Mutating a minibinder against a TerB family protein

The target was a TerB family tellurite resistance protein from a Cytophagales bacterium, possibly a single domain of it: MATTQIRVLIQLAMIDGELAEAEQKALHDIAKRHGLSTADIEEIMAENSAQGPELGDLSDDDKFEYMYSLVQLMKVDGRMKEPEIKFVTSLATRLGYDEAVLFELVTKVHNDTSIEMDREVLKRKVQSYLK

The starting design was a helical minibinder of 92 residues: NEEEEEEEEEEERAYLSWLVLLLIYYLRRRSDDPEIRRLAEALRRAFEEGDYEAMIEVLREIRRRVGGDSARNFIADALAAAEFLAEIARRR

Structure prediction before any mutation:
């Protein structure tokens, strides 16, 4: 269930280079809560080192899909601690978003069970936070 | 039933935790105002103690000091979650 979102998390974490020690810990703590072993995490990281996307190649639509997956993970996890929130917030700013975007996305994802139409409206609003 | 109520409570508590941590992070990056910092710490302590009534009071105070529609809407969701949990706690 969360494996796809965890792969996205690792992709984003690696997209602009090396992770700080605190960020590596946050990534591992999140991934392990969702059933990945240390070996699983290292395998995914090695795959991304070989063939991961570059930040400059991401379209605005790509960035929205990453953000949506990230926030879905946060909702499914439900147990993130402060270092993990800081980490996730930093990923949003690395994609170019104003950090206020998380307020918009978090409440919408929690309160809306609605369909594709609301997703397109949400996407346009979220993209207005790009710089 | 009791099992469904416990699950709903746990979900809302997790959501409130998420909102509180994100709000504290946001406030610390946007303000060096000692009063905002005091309120952020009061909010953290109230949540850790499960004192949802105190959280409601602190969240209202933060809302009065914070500008911007996104932050105000976010605080409204946090208030709704805290009020829900406060109601459950009063019934016990």
């Amino acid at each position: 269930m969360a494996t796809t979102q965890i792969r996205v998390l690792i992709q984003l974490a690696m997209i602009d280079g090396e992770l700080a020690e605190a960020e590596q810990k946050a990534l591992h703590d999140i991934a392990k809560r969702h059933g990945l072993s240390t070996a699983d995490i290292e395998e995914i990281m090695a795959e991304n080192s070989a063939q991961g996307p570059e930040l400059g190649d991401l379209s605005d639509d790509d960035k929205f899909e990453y953000m949506y997956s990230l926030v879905q993970l946060m909702k499914v996890d439900g147990r993130m601690k402060e270092p993990e929130i800081k980490f996730v917030t930093s990923l949003a700013t690395r994609l170019g978003y104003d950090e206020a975007v998380l307020f918009e996305l978090v409440t919408k994802v929690h309160n809306d069970t609605s369909i594709e139409m609301d997703r397109e409206v949400l996407k346009r609003k979220v993209q207005s936070y790009l710089k | 039933n009791e099992e469904e109520e416990e699950e709903e409570e746990e979900e809302e508590r997790a959501y409130l935790s998420w909102l509180v941590l994100l709000l504290i992070y946001y406030l610390r990056r946007r303000s060096d105002d000692p009063e905002i910092r005091r309120l952020a710490e009061a909010l953290r302590r109230a949540f850790e103690e499960g004192d949802y009534e105190a959280m409601i009071e602190v969240l209202r105070e933060i809302r009065r000091r914070v500008g911007g529609d996104s932050a105000r809407n976010f605080i409204a969701d946090a208030l709704a979650a805290a009020e829900f949990l406060a109601e459950i706690a009063r019934r016990r």

The site was largely helical. The binder's helix 1 lay across hydrophobic target residues, including M74, I85, L102, F103 and V106, with charged ones such as E82 and E99 at the margins. Binder helix 4 met the target around F103, T107 and N111, and helix 2 reached E82.

Every structure and outcome here was predicted by a model, and none was checked by experiment. Each candidate carried one or more binder mutations and was compared with the working design, the best one up to that point.

The first candidate was R29Y, in helix 1, where the arginine had packed against the target's E99 and formed a salt bridge with it. Taken on its own, R29Y appeared to disfavor predicted binding, and it was dropped. The model could not place this candidate reliably. Tyrosine has no positive charge to offer a glutamate, so the loss probably came from the salt bridge.

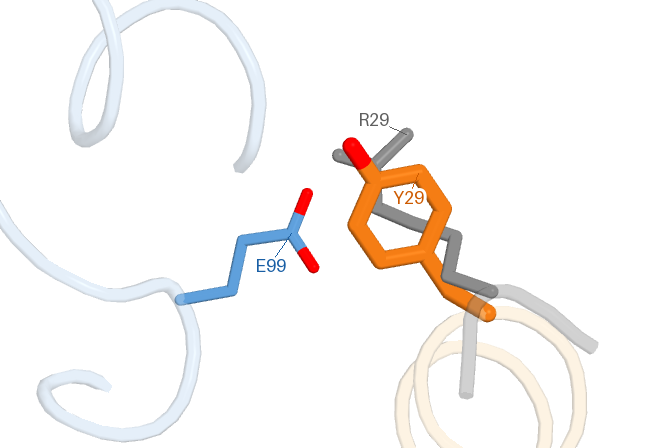
R29Y is shown beside the target's E99, with the old side chain gray, the new one orange and target residues blue. Here and below, any dashes link polar atoms that lie close in one sampled model; some don't hold up in repeat predictions, and the text doesn't count them.

Next came L22H+Y25R+A71L+D77L. In helix 1, L22 had rested on the target's L102 and F103, and Y25 on its K86 and T89. In helix 4, A71 had grazed target F103, while D77 lay on T107 and hydrogen-bonded to N111. The model said the set greatly weakened the interface, and it was discarded. No dependable pose emerged. A polar histidine among hydrophobic residues was one plausible cause, but the four mutations could not be separated.

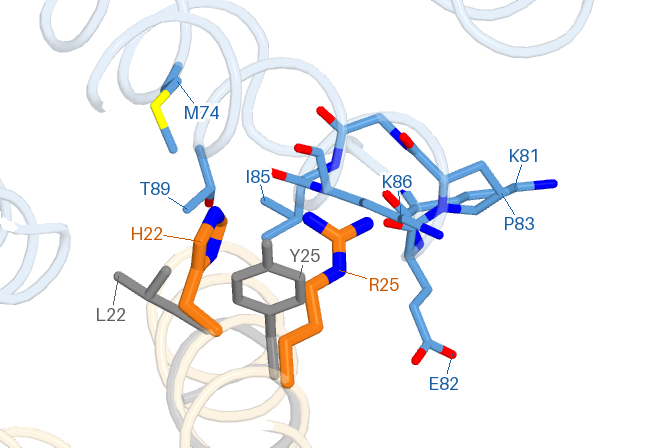
L22H and Y25R are overlaid on the earlier design's pose, with target residues including M74, E82, I85, K86 and T89.

Y26G removed a helix 1 ring that had covered the target's A100 and F103. Its predicted effect on binding was strongly unfavorable, and the tyrosine stayed. The binder's placement was again uncertain. Glycine leaves no side chain for packing and tends to destabilize helices, and either could have contributed.

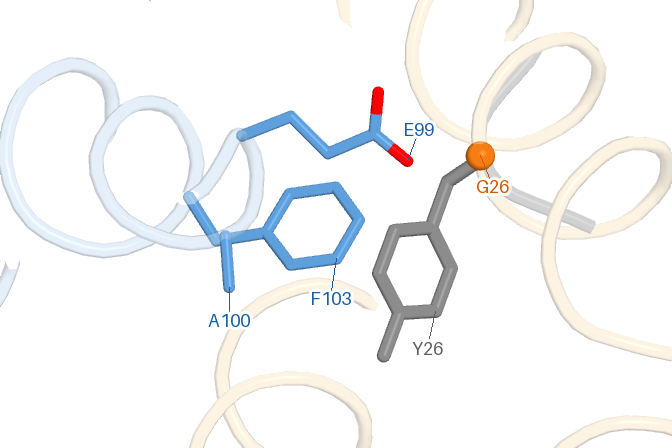
Y26G is overlaid on the earlier design's pose, near the target's E99, A100 and F103.

R28K+A71L changed an arginine salt-bridged to the target's E82 and the alanine at the edge of its F103. Our calculations indicated that the pair favored complex formation, and it became the working design. L71 now packed on F103 and binder L22 reached target I85, while K28 had no stable partner and binder Y15, R29 and F74 each lost some packing. Fuller coverage of F103 was a likely benefit, though neither mutation was tested alone.

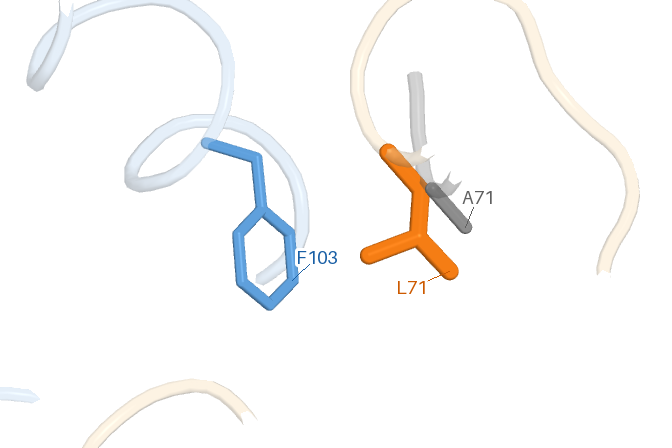
A71L is shown with the target's F103.

F74M replaced a helix 4 ring that lay on the target's F103 and V106. By itself, it appeared to reduce predicted binding, and it was not kept. The methionine touched F103 and T107 instead, and binder Y15 and D77 picked up contacts with target H110 and N111. Those gains did not compensate, perhaps because a flexible, unbranched side chain is costly to hold in place.

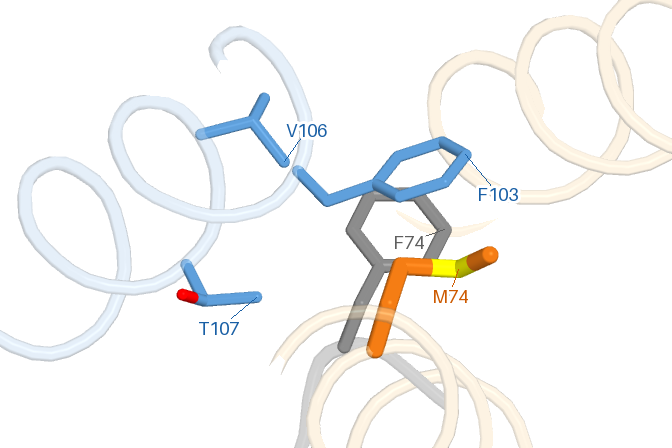
F74M is shown with the target's F103, V106 and T107.

Y25W+N73A enlarged a ring that sat on the target's I85, K86 and T89, and shortened a helix 4 residue with no regular target contact. The model said the pair weakened the interface, so it was set aside. W25 kept K86 and T89 and reached E99 but left I85, while A73 made no lasting contact. The larger ring may have fitted poorly against I85.

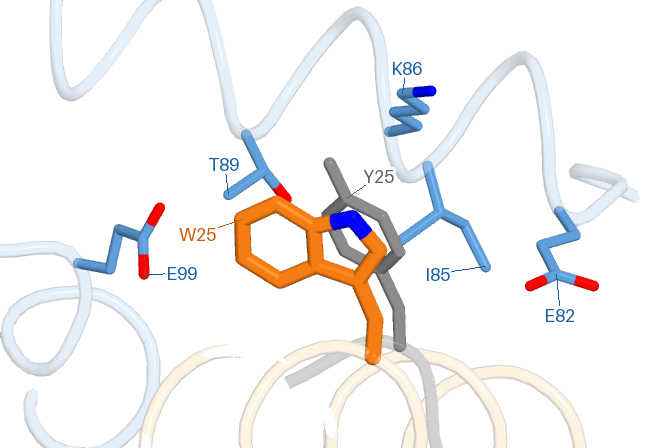
Y25W is shown with the target's E82, I85, K86, T89 and E99.

In L22F+F74M, the leucine had packed on the target's I85, L102 and F103, and the phenylalanine on its F103 and V106. The computed effect on binding was unfavorable, and the working design stood. Both new side chains packed only on F103. Binder E12 and Y15 gained contacts, but binder Y26 lost its packing on F103, and W18 and S70 also lost contacts. A ring at 22 may have been too bulky, although F74M had already been unfavorable alone.

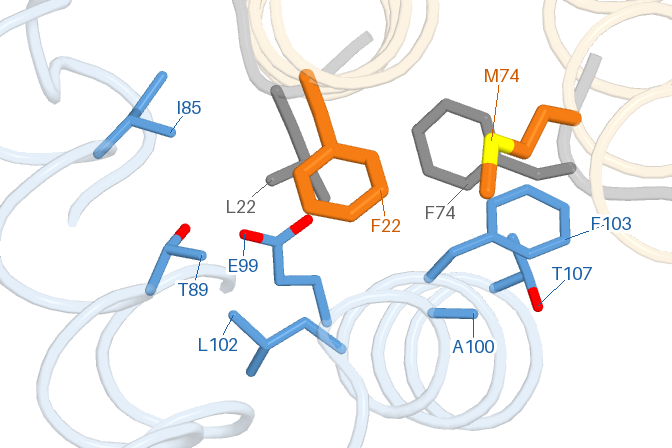
L22F and F74M are shown with target residues including I85, L102, F103 and T107.

W18T+Y25V+R30H+F74Y followed. W18 had covered the target's M74, K75 and V106, and Y25 its I85, K86 and T89. R30 had formed a salt bridge with target E99, and F74 had lain on F103 and V106. Our calculations indicated that the set favored complex formation, and all four mutations were carried forward.

Among target residues, T18 kept M74, V25 packed on E82, I85 and K86, H30 packed on and hydrogen-bonded to E99, and Y74 lay on F103 and T107. Binder Y15 and R29 regained their packing, while S70 lost its hydrogen bond to target Y129. Smaller side chains may have let helix 1 settle better, but no single mutation could be credited.

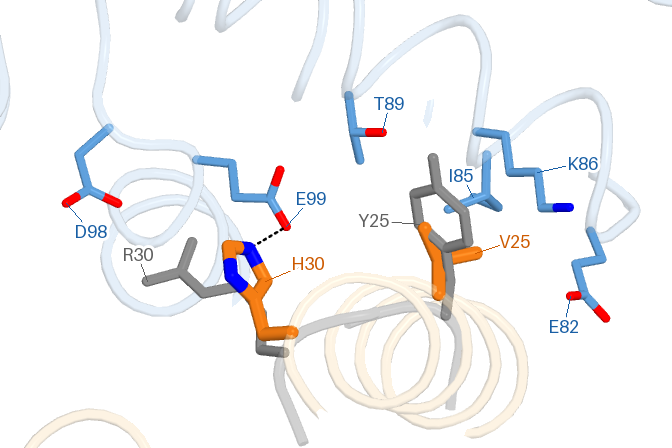
Y25V and R30H are shown with target residues including E82, I85, K86 and E99.

Y15F removed the hydroxyl from a helix 1 tyrosine that rested on the target's H110. In isolation, it appeared to disfavor predicted binding, and it was dropped. F15 still packed on H110, so the contacts did not explain the loss. The hydroxyl may simply have suited this fairly polar edge of the site.

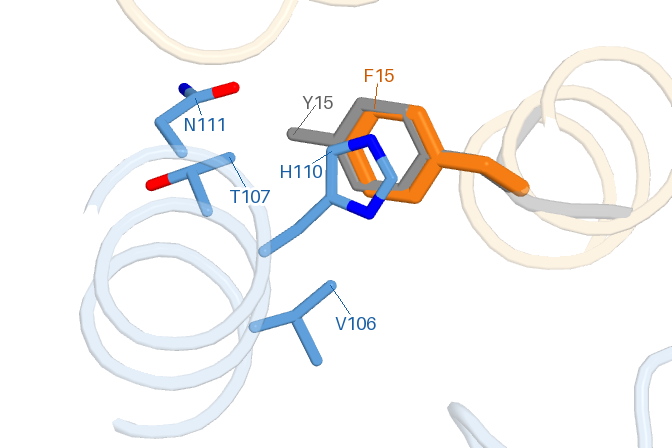
Y15F is shown with the target's V106, T107, H110 and N111.

I24T altered a helix 1 residue that only brushed the target's E82. The model said it severely weakened the interface, and it was discarded. No reliable pose was found. So slight a contact could hardly account for this, and the isoleucine may instead have supported the binder's own fold.

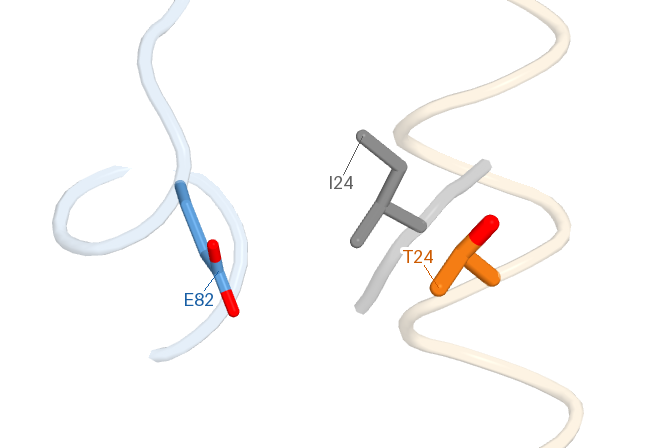
I24T is shown near the target's E82.

Y15F+H30L+R44Q+Y74F touched three helices. Y15 had packed on the target's H110, H30 had hydrogen-bonded to its E99, R44 had formed a salt bridge with its E82, and Y74 had lain on its F103 and T107. The predicted effect on binding was unfavorable, and none was kept. F15 moved to target K75, F74 packed on F103 and V106, and binder L19 also reached V106. L30 merely packed on E99, and Q44 offered E82 an uncharged hydrogen bond. Weaker pairing with the glutamates may have added to the cost of Y15F.

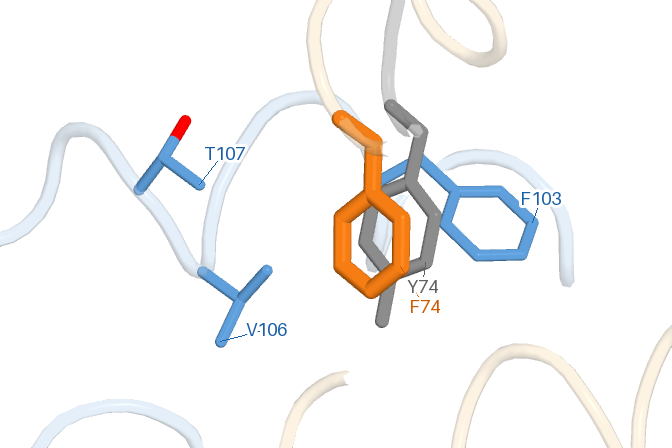
Y74F is shown with the target's F103, V106 and T107.

L21Q+D77Q replaced a leucine lying on the target's K81, E82 and I85, and the aspartate that met its T107 and N111. Our calculations indicated that the pair disfavored complex formation, so it was dropped. Q21 retained only I85, and Q77 only T107. Binder S17 and T18 gained hydrogen bonds to the target's backbone, while A14 and Y26 lost packing. Reduced hydrophobic contact and the missing bond to N111 were both plausible causes.

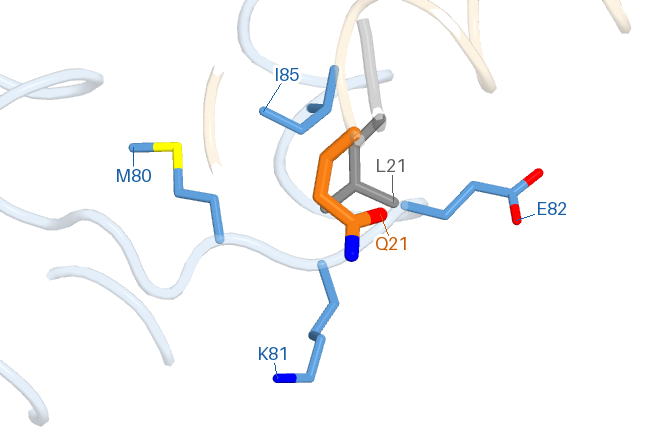
L21Q is shown with the target's M80, K81, E82 and I85.

S17L enlarged a helix 1 serine that skimmed G78 and M80 in a target loop. Taken alone, it appeared neutral for predicted binding, and the serine stayed. L17 packed on target R79, but contact with a long, probably exposed side chain seemed to add little.

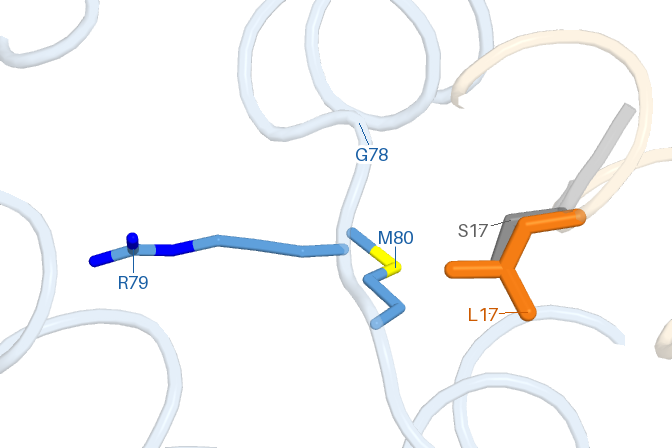
S17L is shown with the target's G78, R79 and M80.

E12F+D77P changed a glutamate at the fringe of the target's H110 and the aspartate contacting its T107 and N111. The model said the pair greatly weakened the interface, and it was discarded. Neither new residue held a target contact. Binder L23 reached target F103, and binder Y74 exchanged packing on T107 for a hydrogen bond to E104. Proline lacks a backbone amide hydrogen and may have distorted helix 4, though its effect was not isolated.

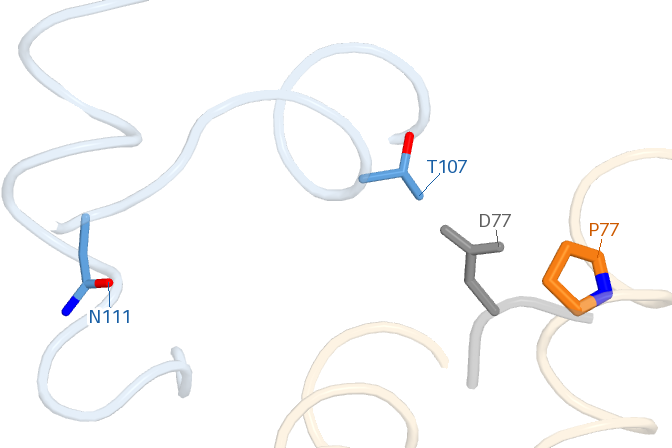
D77P is shown with the target's T107 and N111.

In L23M+H30N, the leucine had just reached the target's F103, and the histidine had packed on and hydrogen-bonded to its E99. The computed effect on binding was strongly unfavorable, and neither was kept. M23 packed on F103, while N30 kept the hydrogen bond but lost the packing. Binder A14 slid from target G78 to R79, and binder Y15 and V25 lost H110 and E82. Despite some new contacts elsewhere, helix 1 seemed to have shifted into a poorer fit.

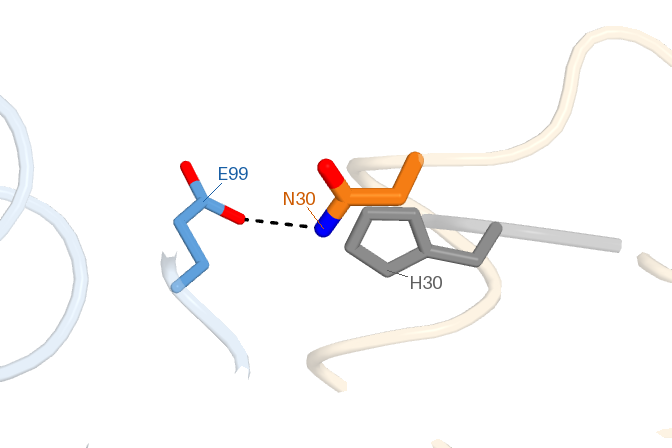
H30N is shown with the target's E99.

Y74L replaced the helix 4 ring lying on the target's F103 and T107. Our calculations indicated that it favored complex formation, and it entered the working design. L74 packed only on F103, so added contact did not explain the gain. Leucine favors helices and is more compact than tyrosine and less flexible than methionine, which may have made it a better match for F103.

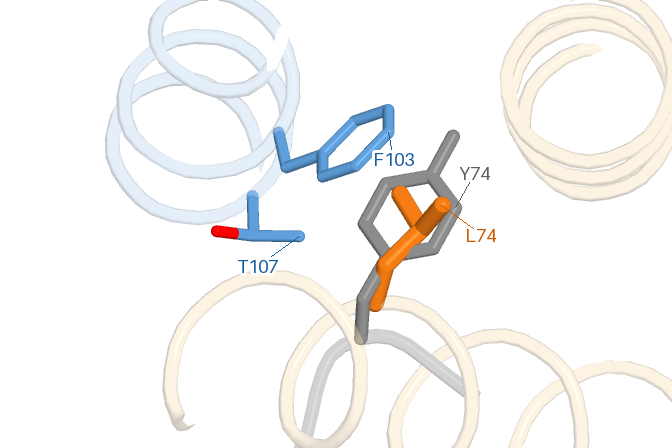
Y74L is shown with the target's F103 and T107.

S70L+L71I changed two helix 4 neighbors that both rested on the target's F103. Together they appeared to disfavor predicted binding sharply, and both were dropped. L70 spread across target A100, F103 and Y129, and I71 stayed on F103, but binder A14 lost G78 and binder D77 lost its hydrogen bond to N111. Added bulk or altered branching may have tilted the binder away from those sites.

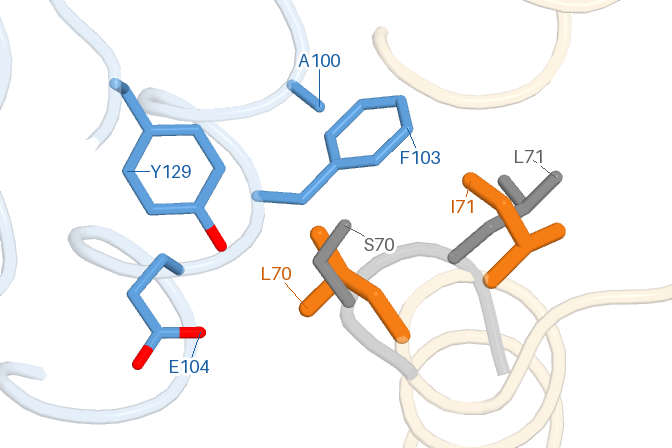
S70L and L71I are shown with the target's A100, F103, E104 and Y129.

S17Q lengthened the serine, which at this stage only grazed the target's M80. The model said it greatly weakened the interface, and it was discarded. Q17 packed on target R79 and hydrogen-bonded to the backbone of M80, while binder Y26 lost E99 and binder D77 lost its bond to N111. Since leucine had been tolerated, size alone seemed an unlikely cause, and the new hydrogen bond may have pulled the binder out of position.

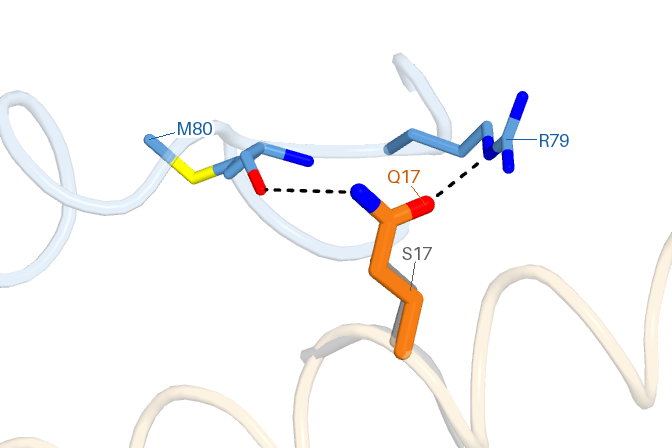
S17Q is shown with the target's R79 and M80.

Y15R replaced the ring that now lay on the target's V106 and H110. Its predicted effect on binding was strongly unfavorable, and the tyrosine stayed. R15 left both partners and barely reached target G78. Binder E10, A14 and T18 made new contacts with the target's loop, but binder E12, L22 and Y26 lost H110, M74 and E99, respectively. The tyrosine had probably helped hold helix 1 in register.

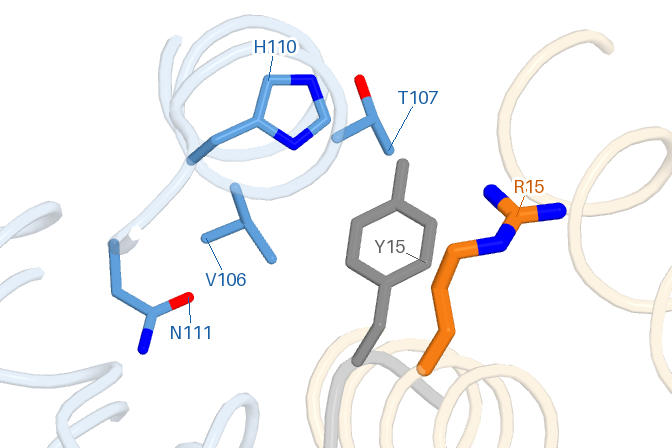
Y15R is shown with the target's V106, T107, H110 and N111.

The best design overall was the Y74L candidate, which differed from the start by W18T+Y25V+R28K+R30H+A71L+F74L: NEEEEEEEEEEERAYLSTLVLLLIVYLKRHSDDPEIRRLAEALRRAFEEGDYEAMIEVLREIRRRVGGDSLRNLIADALAAAEFLAEIARRR

It was predicted to bind far better than the starting design, and its interface was modelled with confidence. In this complex, binder K28 did form a salt bridge with target E82.

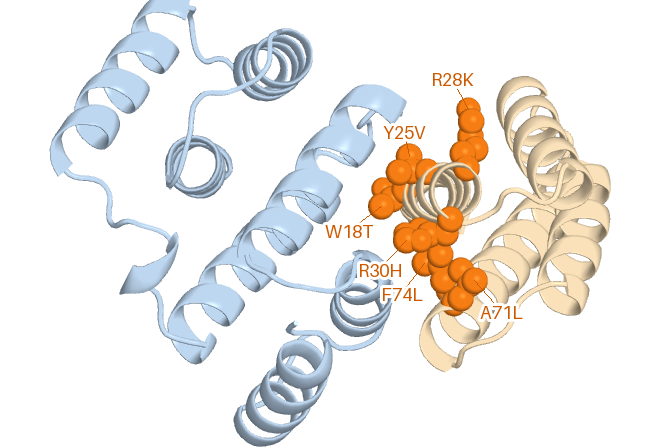
The whole final complex is shown with the target pale blue, the binder pale orange and the side chains that differ from the start as orange spheres.

Overall, the predictions favored snug hydrophobic packing around the target's F103, with leucines at binder positions 22, 71 and 74, tyrosine at 26 and a small serine at 70. Binder L21, L22 and V25 covered target I85, and tyrosine at 15 suited target V106 and H110 better than the alternatives tried. Around this core, the favored design paired binder R29 and H30 with target E99, binder K28 and R44 with target E82, and binder D77 with target N111. Several of these preferences rested only on combined mutations.

The predictions argued against losing the charge at 29, the ring at 26 or the isoleucine at 24, and against methionine at 74 or glutamine at 17. More tentatively, they disfavored polar residues at 21 and 22, larger side chains at 22, 25 and 70, and proline at 77. New contacts, especially with the target's loop around R79, were no guarantee of better predicted binding when established ones were lost in exchange.